Nanobody substitutions against FliJ

The target is the flagellar protein FliJ from Micrococcales: MNRQFSLAGLLRLRQIQQDQAASGLARARSRSSSVRARESSARRQLAATDGDIDSTASLRAVAAARSASHSMLADLQGLARLAETDEAAAREEFIAARTRSTGLEKLQARHHAEVSTADLRAEQSTLDEISSTSWHRDDQQVRP

The starting nanobody, numbered sequentially along its chain: EVQLVESGGGLVQAGGSLRLSCVASGIGSNLYRAAWYRQPPGNERDWVATINTYHPAYADSVKGRFTVSRDNAKNTLYLQMNSLEPEDTATYYCWDLDSQIWGQGTLVTVSS

In silico complex, binder last:
């Protein structure tokens, strides 16, 4: 029985890849949340200008400001869709990396159990041999 | 259902330390893969740190000052925050990557 798990190096590599994917997903989620918050803020700001009719600003200045706000909101909506797509891809990478690591972790657990079982058998066999050697030495001298 | 509960927040002076806890309960959460986020007042929720097997990851703004750790027996994730600055003032949230569930948050206020 080989005491070392033969895939230990691959398991470590897969766990490092899982670590990288987990951090990538967490970072992608932060970016996605940030863009959604900016979009929500821009939408609230645009809605607030609908009620600012008694301003001393010229009608032309108000129309230009509202047009710029609509353009900014459209840009943020595009960025939000991109960020959501990136987050979904990062999640798929994390799930795949976790699956590869989990498979090898199960093999390592099985190998550990096999080594432990072999150690218990070897210990029992040694104890049986010590007892049996004492018995067999006496028996051989007596001769069945 | 999975539930995450953060605790340990409070008021602390600049240069001080706090230790935040996130306790998971319910089927399907073990916090082996989890992260801390923070939301400063009036701002977006930003990633702070991720617990990992070999290489925990940290946002640049907290590297060297914050440390994540996990107690598997208590199903608890920790965030040790040292050398706190007023810019660290935020509500801190725990997020479980596997279940995609957020905690309710714990407020940290760092005064000058």
């Amino acid at each position: 029985m080989n005491r070392q798990f033969s895939l230990a190096g691959l398991l470590r590599l897969r766990q490092i890849q899982q670590d990288q994917a987990a951090s990538g997903l967490a970072r992608a989620r932060s970016r996605s949340s940030s863009v959604r918050a900016r979009e929500s803020s821009a939408r609230r700001q645009l809605a607030a200008t609908d009620g600012d009719i008694d301003s001393t600003a010229s009608l032309r200045a108000v129309a230009a400001a509202r047009s710029a706000s609509h353009s900014m909101l459209a840009d943020l909506q595009g960025l939000a869709r991109l960020a959501e797509t990136d987050e979904a891809a990062a999640r798929e990478e994390f799930i795949a990396a976790r699956t590869r690591s989990t498979g090898l972790e199960k093999l390592q657990a099985r190998h550990h159990a096999e080594v432990s079982t072999a150690d218990l058998r070897a210990e029992q066999s040694t104890l049986d041999e010590i007892s049996s050697t004492s018995w067999h030495r006496d028996d051989q001298q007596v001769r069945p | 259902e999975v539930q995450l509960v953060e605790s340990g927040g409070g008021l602390v002076q600049a240069g001080g330390s706090l230790r935040l806890s996130c306790v998971a309960s319910g089927i399907g959460s073990n916090l082996y893969r989890a992260a801390w986020y923070r939301q400063p007042p009036g701002n977006e929720r930003d990633w702070v740190a991720t617990i990992n097997t070999y290489h925990p990851a940290y946002a640049d703004s907290v590297k060297g000052r914050f440390t994540v750790s996990r107690d598997n027996a208590k199903n608890t994730l920790y965030l040790q925050m040292n050398s706190l600055e007023p810019e660290d003032t935020a509500t801190y949230y725990c997020w479980d990557l596997d279940s995609q569930i957020w905690g309710q948050g714990t407020l940290v206020t760092v005064s000058s």

Every structure and binding effect described here is a computational prediction, not a measurement.

1. Predicted binding after D98P deteriorates sharply. In the incumbent, for now the starting design, CDR3 residue Asp98 forms a salt bridge with the target's Arg98. Proline removes the charge and constrains the backbone, and either could be costly. The mutant cannot be placed reliably on the target.

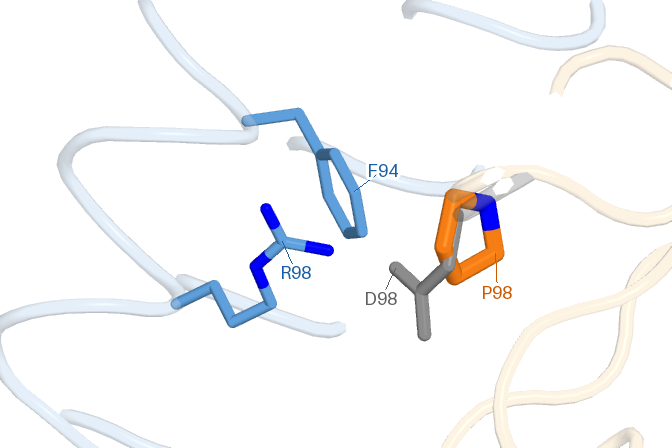
D98P overlaid on the incumbent's pose near target Phe94 and Arg98, with the old side chain gray, the new one orange and target residues blue. In every panel, a dashed line is a polar contact in that particular model; some don't hold up in repeat predictions, and the text doesn't count them.

2. Relative to the incumbent, D98G is expected to bind much worse, and its position on the target is uncertain. Glycine loosens the backbone where proline stiffens it, yet both fare badly. Their shared loss, the carboxylate facing the target's Arg98, is the likelier cause.

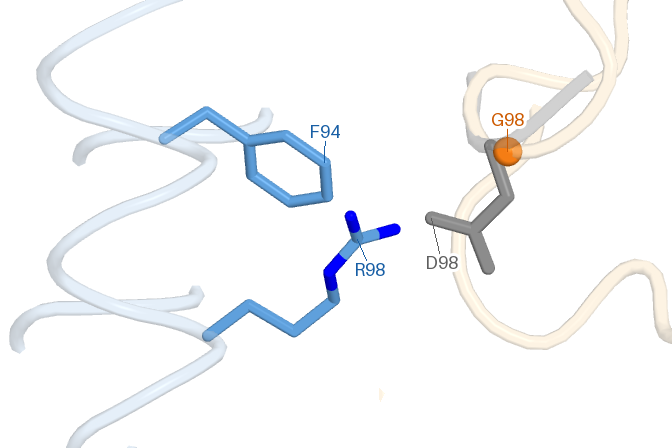
D98G overlaid on the incumbent's pose, beside target Phe94 and Arg98.

3. With N52L and Y54T in CDR2, expected binding is far below the incumbent's. The binder's Asn52 touches target Asp19 and hydrogen-bonds to Ser23, while its Tyr54 lies against target Arg12, Gln15 and Ile16, hydrogen-bonding to Gln15 and, through its backbone, to Asp19. Leucine has no polar side chain and threonine lacks the ring's reach, but with no dependable pose their effects cannot be separated.

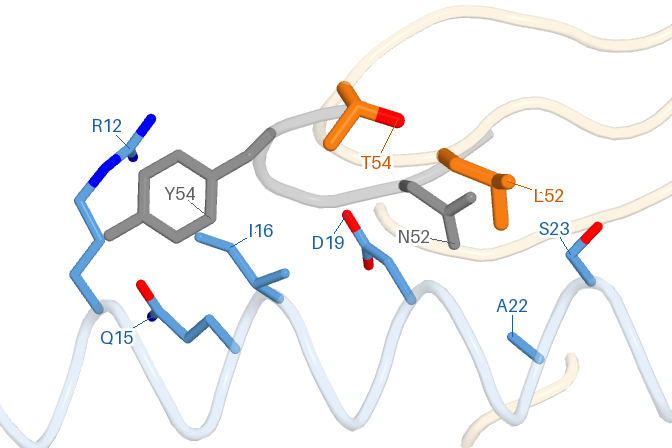
N52L and Y54T near target Arg12, Gln15, Ile16, Asp19 and Ser23.

4. Modelled binding falls steeply after R33S and A57V. Arg33, in CDR1, rests against the target's Gln18 and Phe94, whereas Ala57, in CDR2, only grazes target Ser23. Serine may be too short to fill the space at 33, although the added bulk of valine could also matter. No settled binding mode emerges.

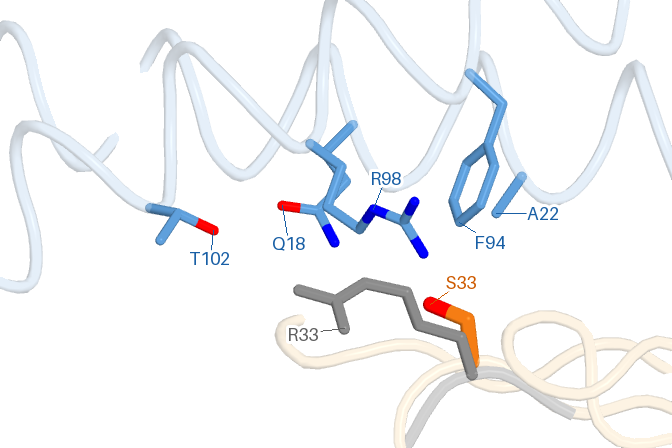
R33S overlaid on the incumbent's pose, near target Gln18, Phe94 and Arg98.

5. Compared with the incumbent, L97H is predicted to bind far worse. Leu97, in CDR3, sits against a hydrophobic patch formed by target Ala22, Leu25 and Phe94. A flat, polar imidazole is plausibly a poor match for this surface, though the mutant's own contacts remain unresolved.

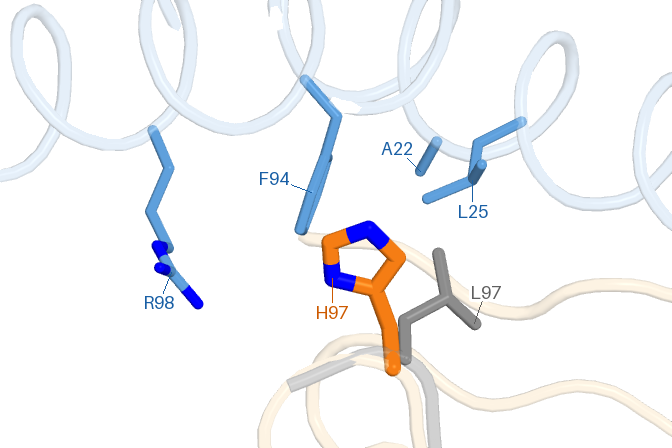
L97H overlaid on the incumbent's pose, by target Ala22, Leu25 and Phe94.

6. Computed binding with Y54V and W95F is weaker than the incumbent's. Valine gives up the ring that CDR2 lays along target Arg12, Gln15 and Ile16, and phenylalanine shrinks the CDR3 aromatic that meets target Leu25 and Arg29. Both substitutions may reduce buried surface, but the pose is doubtful and neither is tested alone.

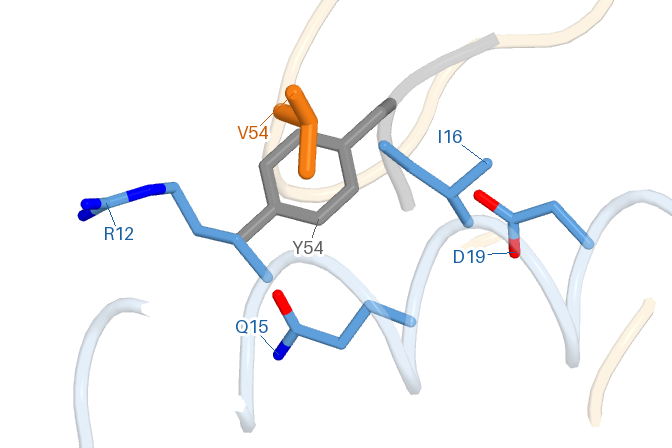
Y54V beside target Arg12, Gln15, Ile16 and Asp19.

7. Predicted binding after D98W worsens greatly, and no trustworthy pose is found. Tryptophan can in principle stack against arginine, but here it does not appear to replace the salt bridge to the target's Arg98. Rigid, tiny and bulky replacements all lose ground, which points to the negative charge.

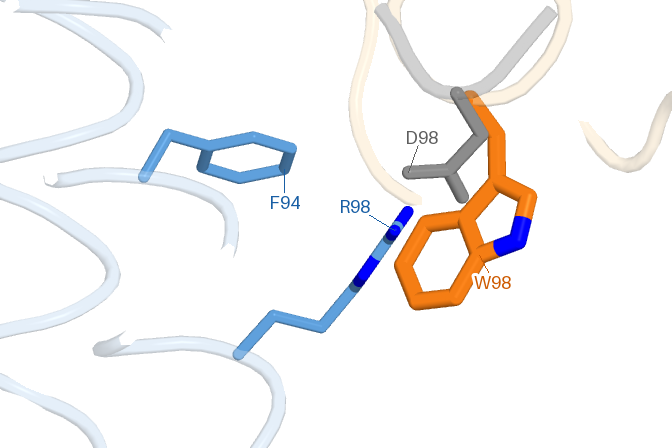
D98W overlaid on the incumbent's pose, near target Phe94 and Arg98.

8. Against the incumbent, L97V is predicted to bind worse, though the drop is milder than with histidine. Valine keeps the hydrophobic character suited to target Ala22, Leu25 and Phe94, but is shorter and branches nearer the backbone. The placement is uncertain, so we can only infer that reach matters as well as hydrophobicity.

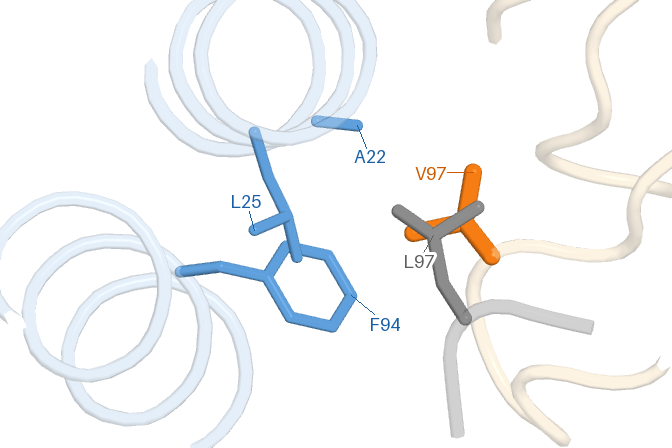
L97V facing target Ala22, Leu25 and Phe94.

9. With T53Y and Y54T, expected binding is much poorer than the incumbent's. The pair moves the CDR2 tyrosine back one position, onto a residue whose backbone hydrogen-bonds to target Asp19. A ring there may crowd the loop or fail to replace the contacts with target Arg12, Gln15 and Ile16. The model leaves the mutant's placement unclear.

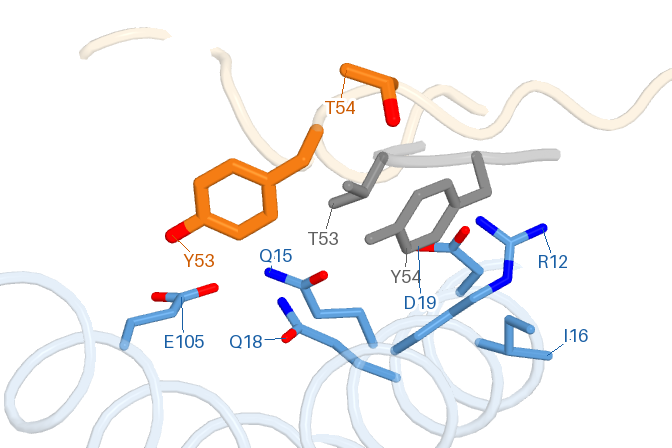
T53Y and Y54T overlaid on the incumbent's pose, near target Arg12, Gln15, Ile16 and Asp19.

10. Modelled binding declines heavily after N52Y and L97Y. One large ring replaces the CDR2 asparagine next to target Asp19 and Ser23, and another replaces the CDR3 leucine on the hydrophobic patch. Crowding at either site is plausible, but there is no reliable structure to confirm it.

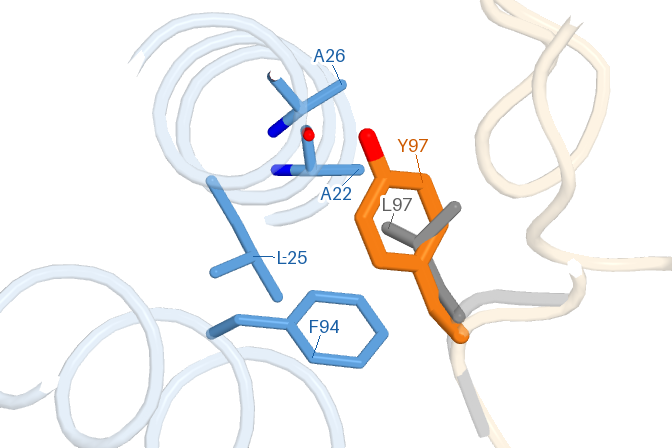
L97Y overlaid on the incumbent's pose, by target Ala22, Leu25, Ala26 and Phe94.

11. Relative to the incumbent, T50D is predicted to bind much worse, with no well-defined pose. Thr50, in CDR2, contacts the target's Ala22. Alanine offers a carboxylate no partner, so the likely cost is removing water from a charge with nothing in return.

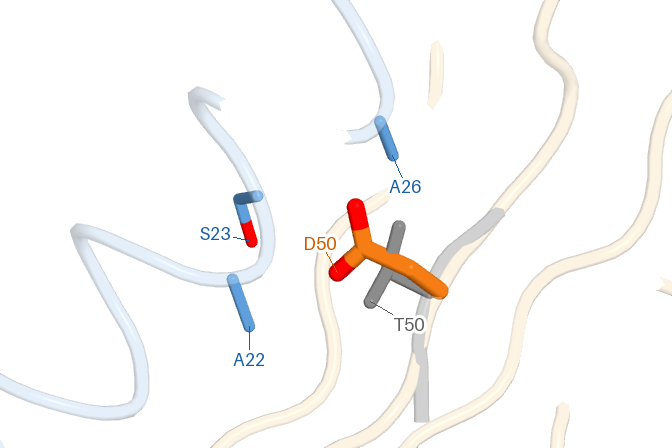
T50D overlaid on the incumbent's pose, near target Ala22, Ser23 and Ala26.

12. Computed binding with R33L and Q100E is far better than the incumbent's. Leu33 keeps the CDR1 contacts with target Gln18 and Phe94 and adds one with target Arg98, while removing a positive charge from that arginine's neighbourhood. In CDR3, Glu100 turns a simple contact with target Arg91 into a salt bridge. Elsewhere, the binder's Thr53 gains a hydrogen bond to target Asp19, its Thr50 leaves Ala22, and its His55 loses Ile16 and a backbone bond to Asp19. Better charge matching may explain the gain, but neither substitution can take sole credit. Both are carried forward in the new incumbent.

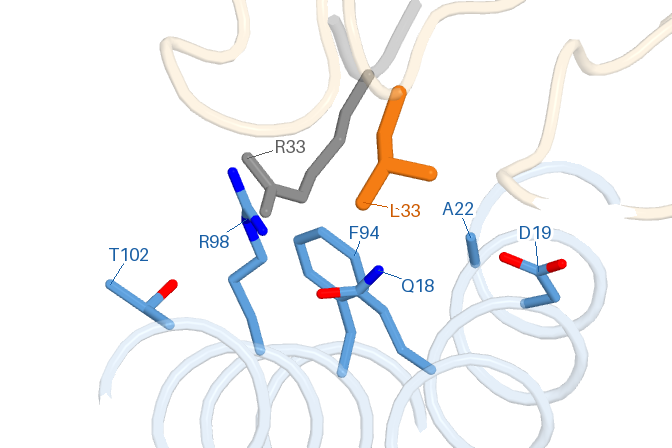
R33L among target Gln18, Phe94 and Arg98.

13. Predicted binding after E100I deteriorates severely, and the pose is no longer dependable. Isoleucine cannot form the salt bridge with target Arg91. This single substitution supports the value of glutamate here, although it may also reflect a poor fit for a branched hydrophobic side chain.

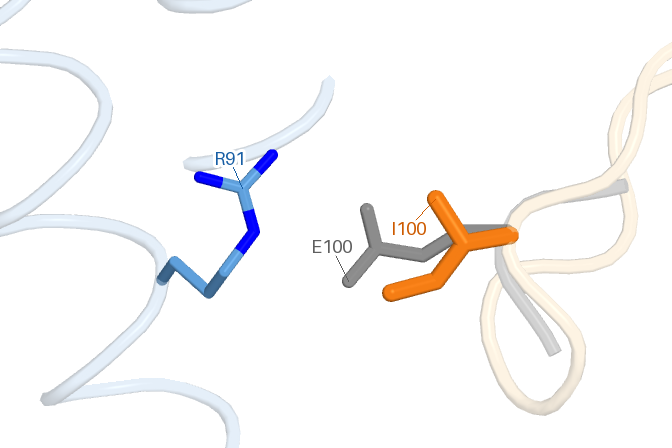
E100I overlaid on the incumbent's pose, beside target Arg91.

14. Compared with the incumbent, N52G is expected to bind better. Glycine gives up the hydrogen bond to target Ser23 and only brushes Asp19, and the binder's Thr53 loses its recently gained bond to Asp19. In exchange, the binder's Thr50 settles against target Ala22 and Ser23, and its framework Glu44 reaches Ala37. Removing the side chain may let CDR2 seat more closely, which would fit the poor showing of the pairs containing leucine or tyrosine here. This mutant becomes the incumbent.

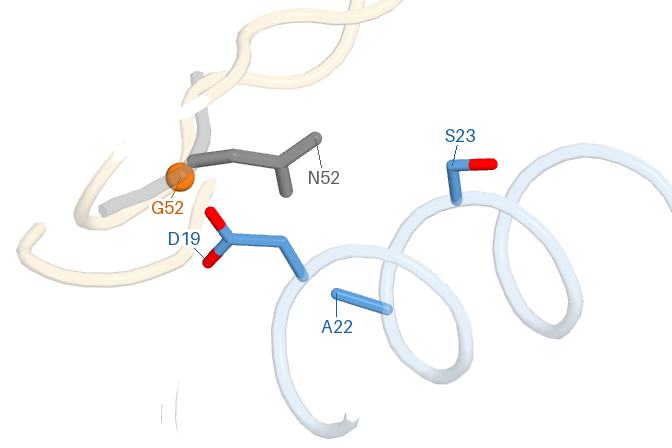
N52G near target Asp19, Ala22 and Ser23.

15. With Y32K and L33Y in CDR1, expected binding is on par with the incumbent's. Tyr33 keeps the leucine's contacts, adds target Asp19 and Ala22, and hydrogen-bonds to Gln18 and Asp19, while the binder's Leu97 regains target Leu25. The binder's Tyr32 only skims target Arg98; Lys32 forms a salt bridge with target Glu105 but brings a like charge close to that arginine. Repulsion may offset the additions, and neither substitution is kept.

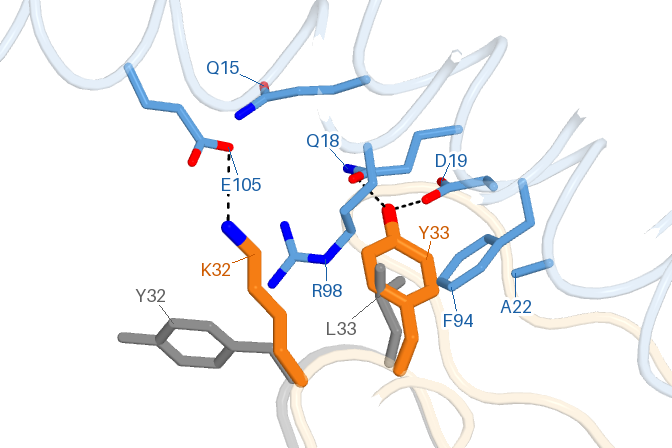
Y32K and L33Y near target Gln18, Asp19, Phe94, Arg98 and Glu105.

16. Modelled binding drops sharply after L33I and L97R, leaving no credible pose. Isoleucine changes the branching of the CDR1 side chain against target Gln18, Phe94 and Arg98, and arginine puts a CDR3 charge against hydrophobic target Ala22 and Phe94. Earlier results at 97 make arginine the stronger suspect, but isoleucine is not cleared.

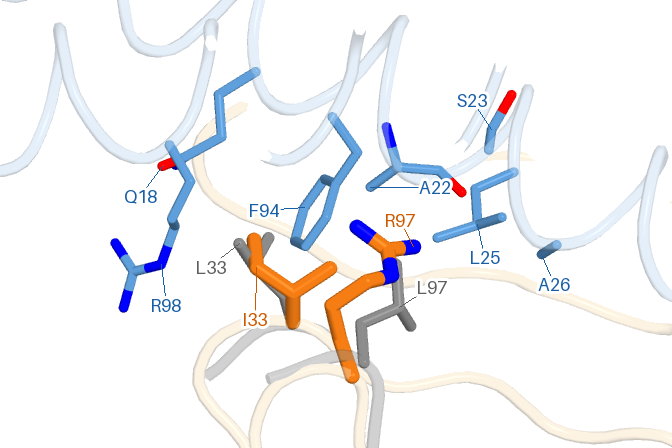
L33I and L97R overlaid on the incumbent's pose, near target Gln18, Ala22, Phe94 and Arg98.

The best design overall is mutant 14, carrying R33L, N52G and Q100E: EVQLVESGGGLVQAGGSLRLSCVASGIGSNLYLAAWYRQPPGNERDWVATIGTYHPAYADSVKGRFTVSRDNAKNTLYLQMNSLEPEDTATYYCWDLDSEIWGQGTLVTVSS

It is predicted to bind far better than the starting nanobody, with moderate confidence in the modelled interface.

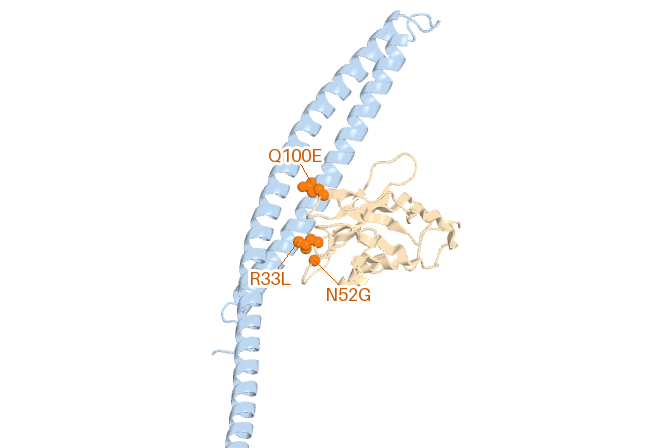
The final complex, with the target pale blue, the binder pale orange and side chains that differ from the start shown as orange spheres.

On this helical face of FliJ, the predictions favor acidic side chains at binder positions 98 and 100, paired with target Arg98 and Arg91. They favor leucine at 97 against target Ala22 and Phe94. At 33, leucine and tyrosine both appear compatible with the surface around target Gln18 and Phe94, though each is tested only in a pair. In CDR2, they favor glycine at 52, uncharged threonine at 50, and probably tyrosine at 54 along target Arg12, Gln15 and Ile16, with the loop's backbone bonding to Asp19.

The binder's Trp95 covers target Leu25 and Arg29, and its framework Tyr37, Trp47 and Trp102 contact the stretch from target Ala26 to Ser30. These framework residues are never varied, so their preferences remain open.

The predictions argue against removing either CDR3 acid, placing a carboxylate at 50, or making 97 shorter or polar. More tentatively, they discourage bulk at 52, a smaller residue at 54, and positive charge near the target's Arg98.